Antibody Fv design against a Nif3-like protein

The target was a Nif3-like dinuclear metal center hexameric protein from Pseudomonadota, possibly a single domain of it.

Target sequence: MLQPARFKDYGPNGLQVEGRERIRRIVSGVTASRALIDAAIADGADAVFVHHGLFWRGQDGRVTGWMKQRLQRLLAHDINLFAYH

Starting Fv, with the heavy chain (HC) and light chain (LC) each numbered sequentially: VH: EVQLQESGPSLVKPSQTLSLTCSVTGDPISRGPLSWIRKFPGNKLEYMGYINSSGSTYYHPSLKSRISITRDTSKNQYYLQLNSVTTEDTATYYCASILPEVWGAGTTVTVSS VL: DIVLTQSPATLSVTPGDSVSLSCRASQSISDYLHWYQQKSHESPRLLIKYASESLSGIPSRFSGSGSGTDFTLSINSVETEDFGMYFCQQDDSLPYTFGGGTKLEIK

This is the structural model for those sequences.
């Protein structure tokens, strides 16, 4: 059983994309790739936890191309993305 | 290889609750996510909802007030409960993976007085 | 909800013919479109995922193409075991939805 309290330390500081409020199922990986996001969707996950997220230092801030696709997938499935590097 | 098999009554009266079981066998028994999908007469398919491995559920908005998807991890079984059925709930019911890729054999339920 | 419109509703062909089945989405779904075959008294069988991705165990005569809103399932040289129903399905957004199906039947 997932223990919600142990995941609260990764809350607002690491949250990049907000999804459903109740998080019980987390899928983790290194990078928020299409493959990882698609796997999380197939798992019915509530959140994805990665080292390398969608937003990082030096990014120009535009949501186009693959960024748009990945962001749309998370939002359309109400899935949270956390990044903690 | 994972195998899915639905079971339950083939006939349910209007206003009653439809209750179906999905039994999961094969390797590995992961207590993974599972969805329910139904096919109406006339070949219309409806994705009813899912339950993930931690018990979180998603329900189709049109069914949200009447549907419950649950599981018993000790038995590798998943359950569909649909309350207050009408003849419009007559369909073949499938359990499946979320995508879905793996499908059960299906069970036909007729709602009739 | 994303509506998937399949055409034609019925396609009558002779074995050996090559055919194309159409699925059109009411909004862009990128390549998040999957194709299923369902024969009488069987459960659906996944043929193509993500618009064009081949699957182990599926005959190579089945191929998929398209992105955005317009998608095609192609069957090169139809065989007698191919007759049945074909459905498209999207997992771009919940609720996941299916097309109304195309019946492939012998002429």
């Amino acid at each position: 059983m997932l223990q919600p309290a142990r995941f609260k330390d990764y809350g607002p500081n690491g949250l990049q994309v907000e999804g459903r409020e109740r998080i019980r199922r987390i899928v983790s990986g290194v990078t928020a790739s299409r493959a990882l996001i698609d796997a999380a969707i197939a798992d019915g996950a509530d959140a994805v936890f990665v080292h390398h997220g969608l937003f990082w230092r030096g990014q120009d801030g535009r949501v186009t191309g693959w960024m748009k696709q990945r962001l749309q997938r998370l939002l359309a499935h109400d899935i949270n993305l956390f990044a903690y590097h | 290889e994972v195998q899915l098999q639905e079971s339950g009554p083939s006939l349910v009266k209007p206003s009653q609750t439809l209750s179906l079981t999905c039994s999961v066998t094969g390797d590995p028994i992961s207590r993974g996510p599972l969805s329910w999908i139904r096919k109406f007469p006339g070949n219309k398919l409806e994705y009813m909802g899912y339950i993930n491995s931690s018990g979180s559920t998603y329900y189709h908005p049109s069914l949200k007030s009447r549907i419950s998807i649950t599981r018993d991890t000790s038995k590798n079984q998943y359950y569909l409960q649909l309350n207050s059925v009408t003849t419009e709930d007559t369909a073949t019911y499938y359990c499946a993976s979320i995508l879905p890729e793996v499908w059960g054999a299906g069970t036909t339920v007729t709602v009739s007085s | 909800d994303i509506v998937l419109t399949q055409s034609p509703a019925t396609l009558s062909v002779t074995p050996g013919d090559s055919v194309s089945l159409s699925c059109r989405a009411s909004q862009s779904i990128s390549d998040y479109l999957h194709w299923y075959q369902q024969k009488s008294h069987e459960s659906p069988r996944l043929l193509i995922k993500y618009a064009s991705e081949s699957l182990s165990g599926i005959p190579s005569r089945f191929s998929g193409s398209g992105s955005g809103t317009d998608f095609t399932l192609s069957i090169n040289s139809v065989e007698t075991e191919d007759f049945g129903m074909y459905f498209c399905q999207q997992d771009d957004s919940l609720p996941y939805t299916f097309g109304g199906g195309t019946k492939l039947e012998i002429k």

All structures and binding effects described here were predicted by computation, not measured in a laboratory.

The first step was HC Ile98→Pro/Pro100→Leu, both in CDR-H3. Ile98 had packed against Ala42 on a target helix, while Pro100 had no steady contact. The variant was predicted to bind about as tightly as the starting design, which remained the template. The Fv adopted a different pose, in which Pro98 grazed target His77 and Leu100 made no lasting contact. Neither residue appeared to offer the target much new surface.

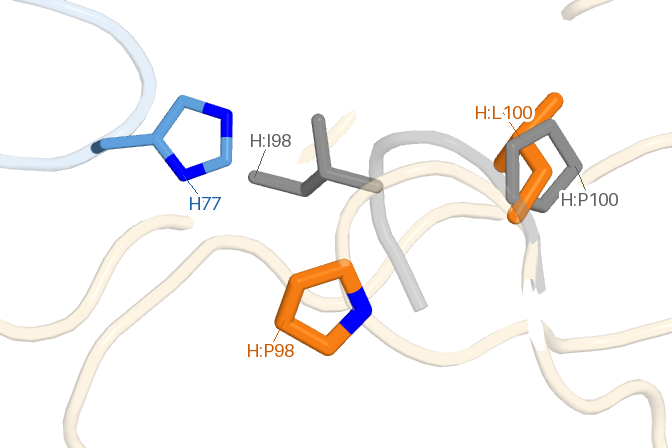
HC Ile98→Pro/Pro100→Leu near target His77, with the old binder laid onto the new pose (old side chains gray, new ones orange, target residues blue). Dashes in these pictures mark polar contacts in a single prediction; the description keeps to bonds found in a majority of the models.

HC Ser53→Leu/Ser54→Asp altered CDR-H2. Ser53 had hydrogen-bonded to target Arg25, and Ser54 had bonded to the backbone of Arg24 while resting against both arginines. The computed verdict was strongly detrimental, and no reliable pose emerged. Leucine cannot form a side-chain hydrogen bond, and an aspartate beside two arginines did not rescue the pair, though the two effects could not be separated.

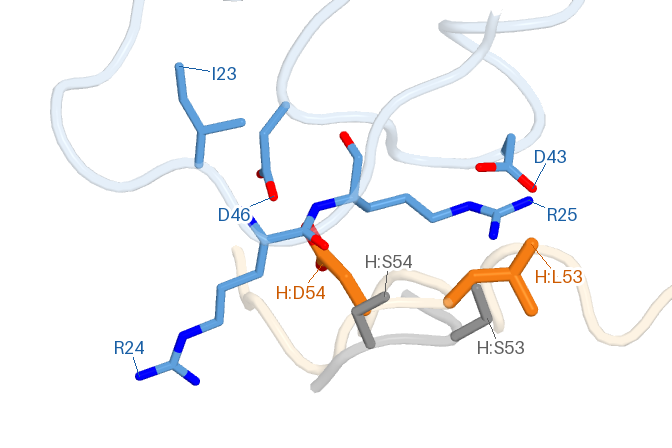
HC Ser53→Leu/Ser54→Asp on the template's pose, near target Arg24 and Arg25.

Next came HC Asn52→Leu/LC Tyr96→Phe. Asn52, in CDR-H2, had lain against target Arg25 and Gly44 and hydrogen-bonded to the Gly44 backbone. Tyr96, in CDR-L3, had both packed on and hydrogen-bonded to target His77. The pair amounted to a large predicted loss for binding, and the Fv could not be placed with confidence. Each substitution roughly kept the residue's size but removed its polar group, so either lost hydrogen bond could have been responsible.

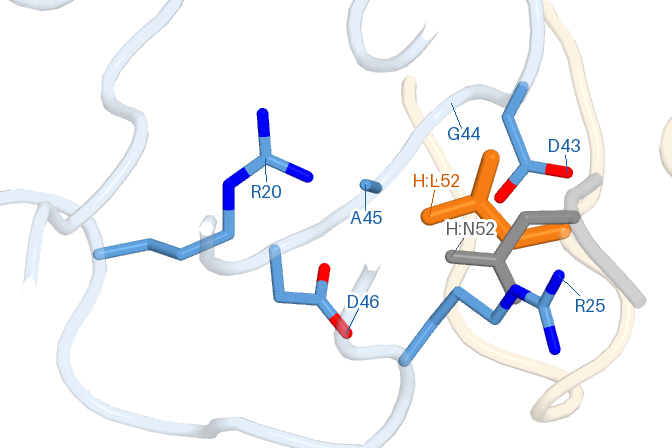
HC Asn52→Leu on the template's pose, near target Arg25, Gly44 and Asp46.

HC Tyr50→Trp enlarged a CDR-H2 aromatic that had rested on Gly44, in a target loop. With it applied, predicted binding was enhanced, and the variant became the template. Trp50 still covered Gly44, while LC Tyr50 gained packing against target Asp38 and LC Asp91 gained a salt bridge with Arg73. Glycine leaves its backbone exposed, which suits a broad, flat ring. The indole may also have adjusted the seating of the Fv enough to bring the LC closer.

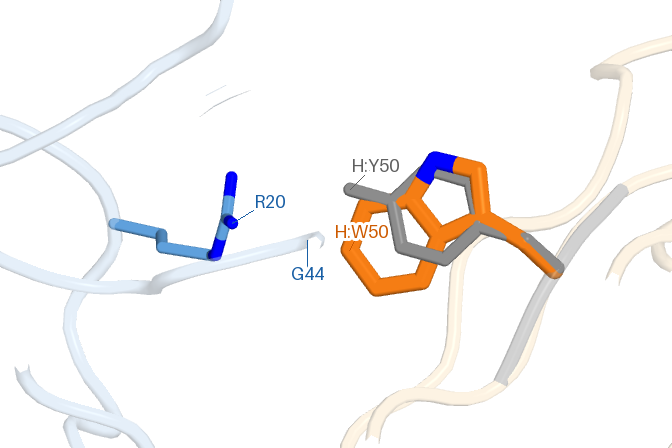
HC Tyr50→Trp with target Arg20 and Gly44.

HC Trp50→Tyr/Ile98→Phe restored the tyrosine over target Gly44 and put an aromatic ring where isoleucine had met Ala42. The change hurt predicted binding and was not kept. The pose shifted, with Tyr50 hydrogen-bonding to the backbone of target Ala76 and Phe98 packing on Ile41. Giving up the tryptophan probably accounted for some of the loss. The shift itself pointed to Phe98, since that was the only difference from the starting design.

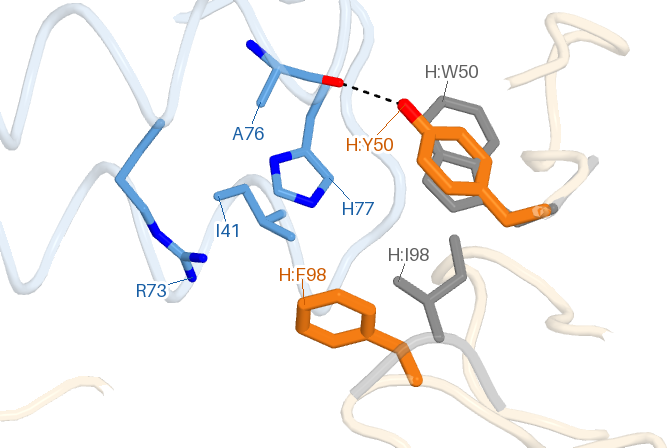
HC Trp50→Tyr/Ile98→Phe near target Ile41 and Ala76, with the old binder laid onto the new pose.

HC Asn52→Ser/LC Tyr32→Ser shortened two side chains. Asn52 had held the target at Arg25 and Gly44, and Tyr32, in CDR-L1, had packed against the helical residues Arg34 and Arg73. In the model, the binder held the target far less firmly and had no dependable pose. Serine was probably too short either to reach the Gly44 backbone or to replace a ring lying along two arginines, but the step did not show which mattered more.

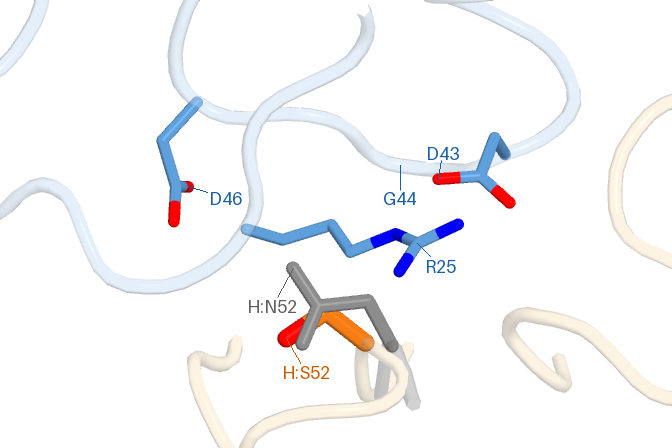
HC Asn52→Ser on the template's pose, near target Arg25 and Gly44.

HC Pro33→Val replaced the CDR-H1 residue that had packed on target Asp43. This variant was expected to bind less tightly than the template. Val33 kept that contact, HC Arg31 gained packing on Ala42 and a salt bridge with Asp43, and LC Tyr32 gained a hydrogen bond to Arg34. However, HC Asn52 lost its packing on Arg25 and Gly44, and HC Ser53 lost its bond to Arg25. The rigid proline may have helped position neighboring CDR-H2, whose contacts seemed worth more than the new ones.

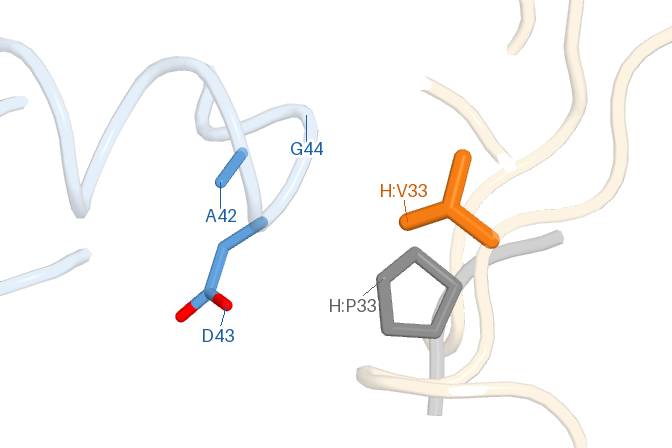
HC Pro33→Val with target Ala42, Asp43 and Gly44.

HC Trp50→Tyr/LC Tyr32→Ile changed the ring over target Gly44 and the ring against Arg34 and Arg73. The prediction judged it highly detrimental and gave no trustworthy pose. The starting design had found a pose with HC Tyr50, which implicated LC Ile32. A branched aliphatic side chain lacks the aromatic face that pairs well with an arginine's positive charge, as had the serine tried there earlier.

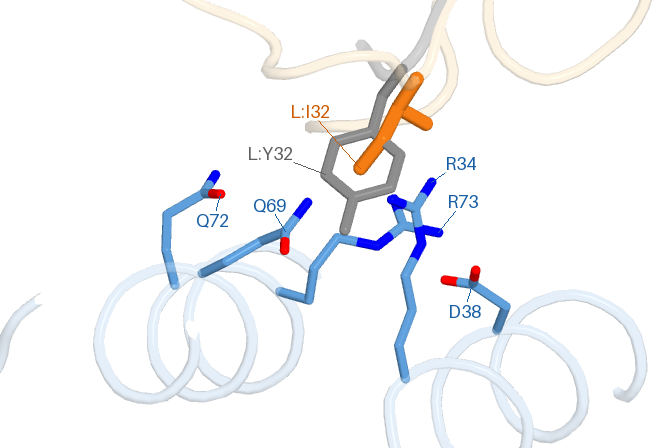
LC Tyr32→Ile on the template's pose, near target Arg34, Asp38 and Arg73.

HC Trp50→Tyr/Ser54→Ile paired the same reversion over target Gly44 with replacement of the serine that had bonded to the Arg24 backbone. This came out as a major loss for modelled binding, with the placement of the Fv left uncertain. Ile54 alone distinguished the variant from the starting design. Its branched, nonpolar bulk probably fitted poorly against target Arg24 and Arg25.

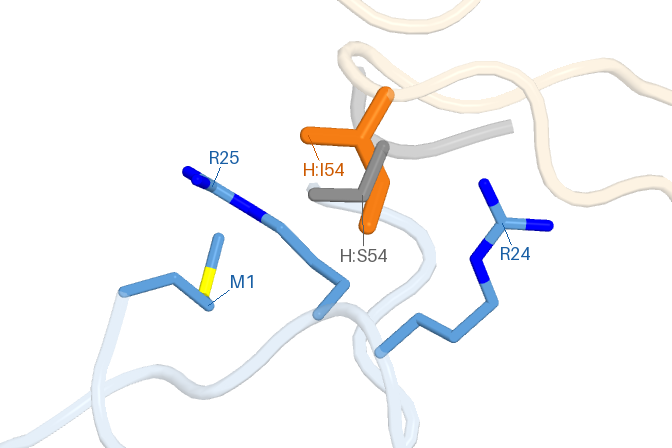
HC Ser54→Ile with target Met1, Arg24 and Arg25.

HC Gly55→Arg added a long side chain at a CDR-H2 position that had only brushed target Arg24. With it in place, expected binding was sharply reduced, and no convincing pose was found. A positive charge beside Arg24 could have been repulsive, and the loop may also have depended on glycine's small size or backbone freedom.

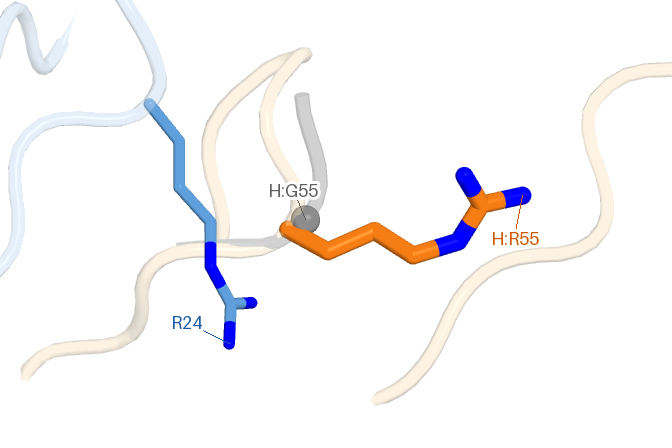
HC Gly55→Arg on the template's pose, near target Arg24.

HC Gly55→Asn put a smaller, neutral residue at the same point of light contact with target Arg24. The change badly hurt computed binding. Asn55 skimmed Arg24 much as glycine had, so the contacts did not explain the result. Charge could not account for both substitutions, which made a need for glycine itself in this loop the likelier reading.

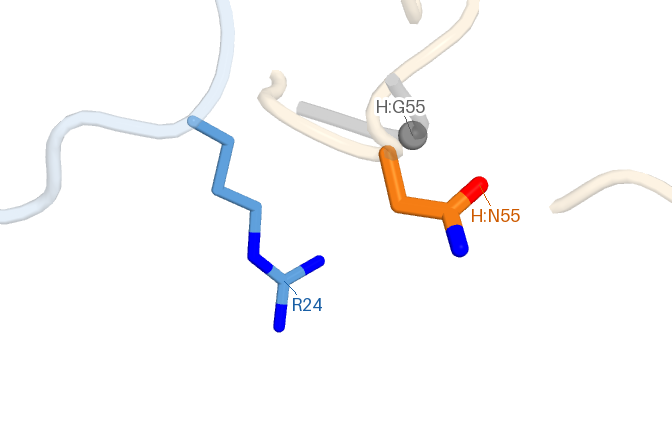
HC Gly55→Asn with target Arg24.

HC Ile98→Glu/LC Asp91→Ser added an acid to one chain and removed one from the other. Ile98 had packed on target Ala42. Asp91, in CDR-L3, had formed a salt bridge with Arg73 and hydrogen-bonded through its backbone to Arg73 and His77. The binder was predicted to hold the target much less firmly, and its pose was unresolved. Serine could not keep the salt bridge, and glutamate was a poor chemical match for alanine, so either may have contributed.

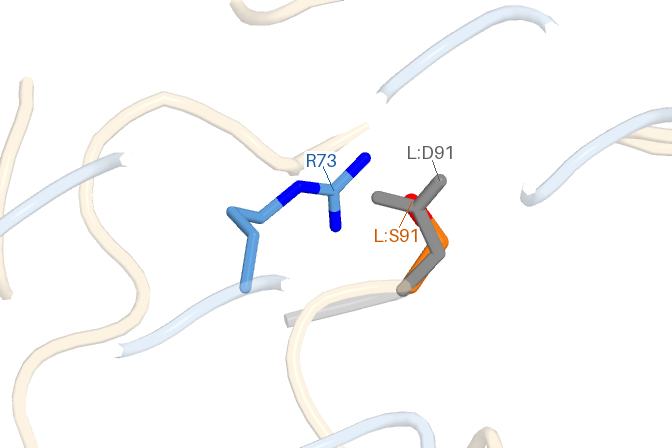
LC Asp91→Ser on the template's pose, near target Arg73.

LC Asp91→Asn, made alone, kept the shape of the residue paired with target Arg73 but neutralized it. The variant was modelled as binding far less tightly than the template, without a well-defined pose. Because the two side chains are so similar in size, the result suggested that a small residue here relied on its negative charge.

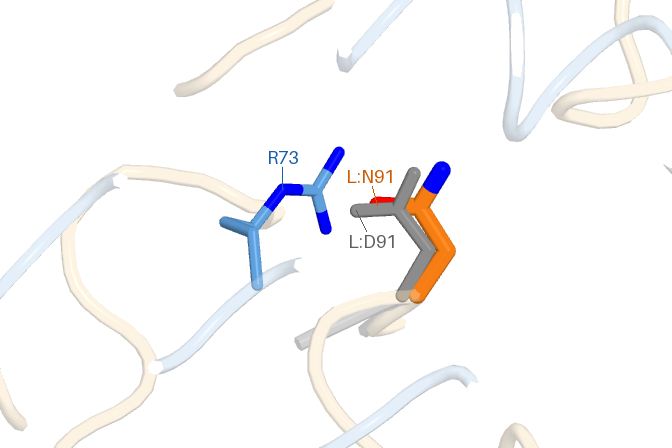
LC Asp91→Asn on the template's pose, near target Arg73.

HC Ser54→Gly/LC Leu94→Met removed the side chain beside target Arg24 and Arg25, where serine had packed and hydrogen-bonded, and changed the CDR-L3 residue resting on His77. The computed verdict was beneficial, and both substitutions were carried into the new template. Gly54 touched the arginines only lightly, Met94 kept the packing on His77, and HC Asn52 gained a hydrogen bond to target Asp46. Glycine may have let CDR-H2 settle more closely, or the flexible methionine may have fitted the histidine better. Neither was tried alone.

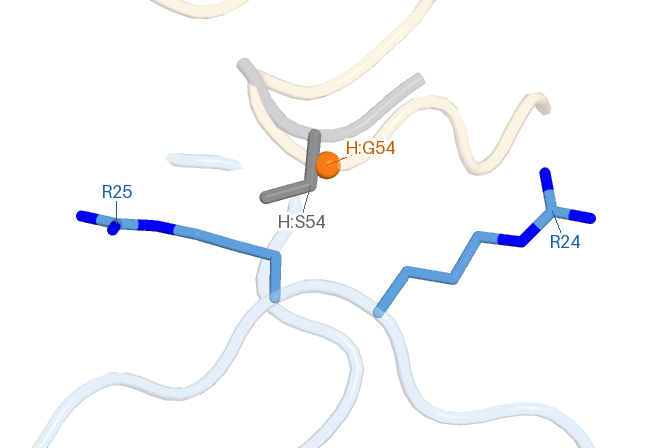
HC Ser54→Gly with target Arg24 and Arg25.

HC Gly54→Tyr placed a large ring where glycine had made only faint contact with target Arg24 and Arg25. It registered as a heavy loss for predicted binding. Tyr54 did pack on both arginines, but HC Asn52 lost its hydrogen bond to Asp46 and HC Ser53 lost its bond to Arg25. The ring probably displaced the loop, in keeping with the earlier result for isoleucine at this position.

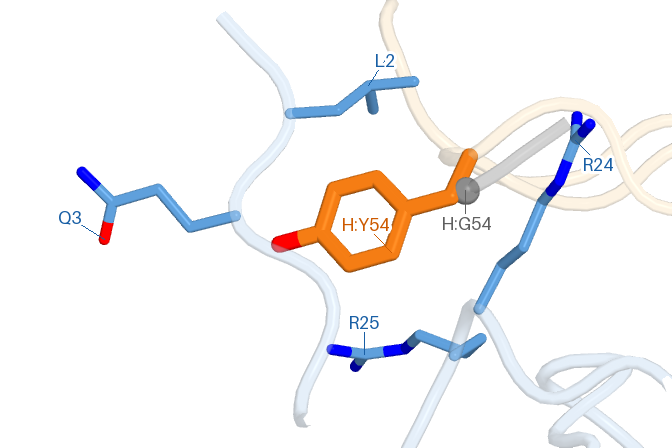
HC Gly54→Tyr with target Leu2, Gln3, Arg24 and Arg25.

LC Asp91→Trp exchanged the acid that had bridged to target Arg73, and bonded through its backbone to Arg73 and His77, for a large aromatic. With it applied, predicted binding was roughly maintained, and the template kept Asp91. Trp91 packed on Asp38, Ile41 and Arg73 and retained the backbone bond to Arg73. HC Leu99 gained packing on Ala42, and LC Tyr32 gained hydrogen bonds to Arg34 and Asp38. Broad packing apparently made up for the salt bridge, something asparagine and serine were too small to offer.

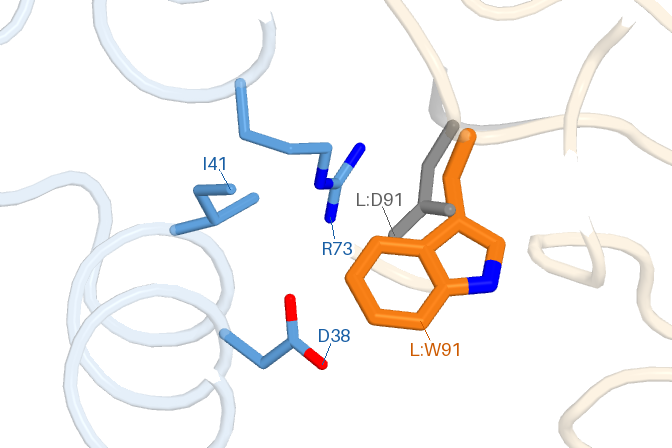
LC Asp91→Trp with target Asp38, Ile41 and Arg73.

HC Asn52→Thr/LC Asp31→Gln touched both chains. Asn52 had packed on target Arg25 and Gly44 and hydrogen-bonded to the Gly44 backbone and Asp46, while Asp31, in CDR-L1, had formed a salt bridge with Arg34. The change severely hurt modelled binding and left no credible pose. Threonine lacks the amide and glutamine lacks the charge, so the loss could not be assigned to either one.

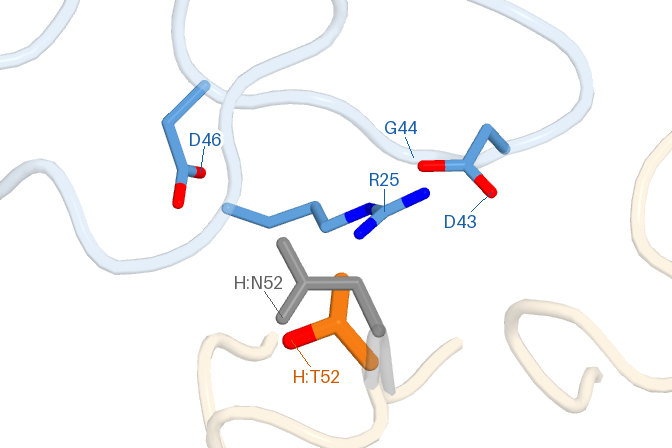
HC Asn52→Thr on the template's pose, near target Arg25, Gly44 and Asp46.

HC Asn52→Gln kept the amide that had bonded to target Gly44 and Asp46 but moved it out by one carbon. In the prediction, the binder held the target far less firmly and did not settle into a reliable pose. The site seemed to require an amide at exactly asparagine's reach, which also fitted the paired steps with leucine, serine and threonine.

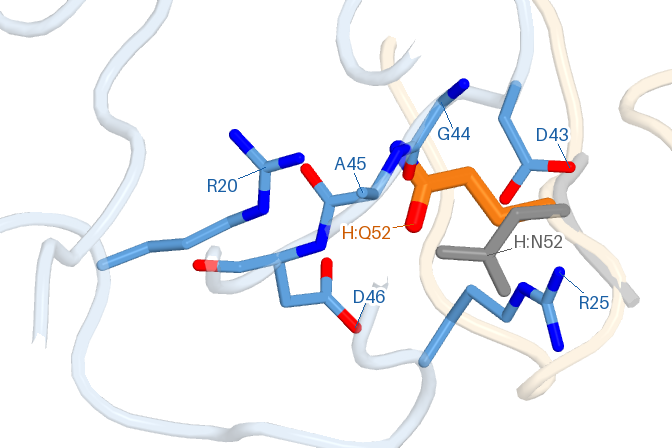
HC Asn52→Gln on the template's pose, near target Arg25, Gly44 and Asp46.

The best design overall carried HC Tyr50→Trp/Ser54→Gly and LC Leu94→Met. It was predicted to bind far better than the starting design, with moderate confidence in the modelled interface.

Final sequences: VH: EVQLQESGPSLVKPSQTLSLTCSVTGDPISRGPLSWIRKFPGNKLEYMGWINSGGSTYYHPSLKSRISITRDTSKNQYYLQLNSVTTEDTATYYCASILPEVWGAGTTVTVSS VL: DIVLTQSPATLSVTPGDSVSLSCRASQSISDYLHWYQQKSHESPRLLIKYASESLSGIPSRFSGSGSGTDFTLSINSVETEDFGMYFCQQDDSMPYTFGGGTKLEIK

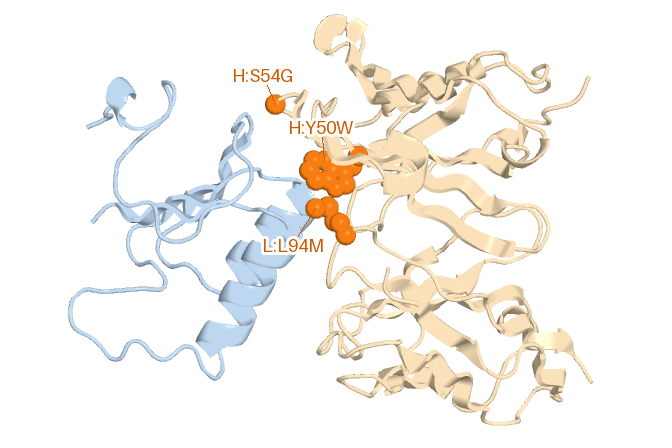
The whole final complex, with the target pale blue, the binder pale orange and side chains that differ from the start as orange spheres.

The predictions favored a binder that engaged two patches of this target. At Arg24, Arg25, Gly44 and Asp46, they favored a compact, polar CDR-H2, with HC Trp50 covering Gly44, Asn52 bonding to Gly44 and Asp46, and Ser53 and Ser56 bonding to Arg25 and Asp46, respectively. HC position 54 did best when small, and position 55 as glycine, whose backbone bonded to Arg24 in the final model. Nearby, HC Pro33 and Ile98 supplied modest nonpolar packing on Asp43 and Ala42.

On the helical patch, the predictions favored an aromatic LC Tyr32 against Arg34 and Arg73, and either an aspartate or a broadly packing tryptophan at LC position 91. LC Asp31 paired with Arg34, and Met94 and Tyr96 met His77, although none of these three was varied alone. The substitutions to avoid were bulk at HC 54 or 55, any replacement of HC Asn52, loss of the ring at LC 32, and a small neutral residue at LC 91. New contacts did not pay off in the models when they came at the expense of the CDR-H2 hydrogen bonds.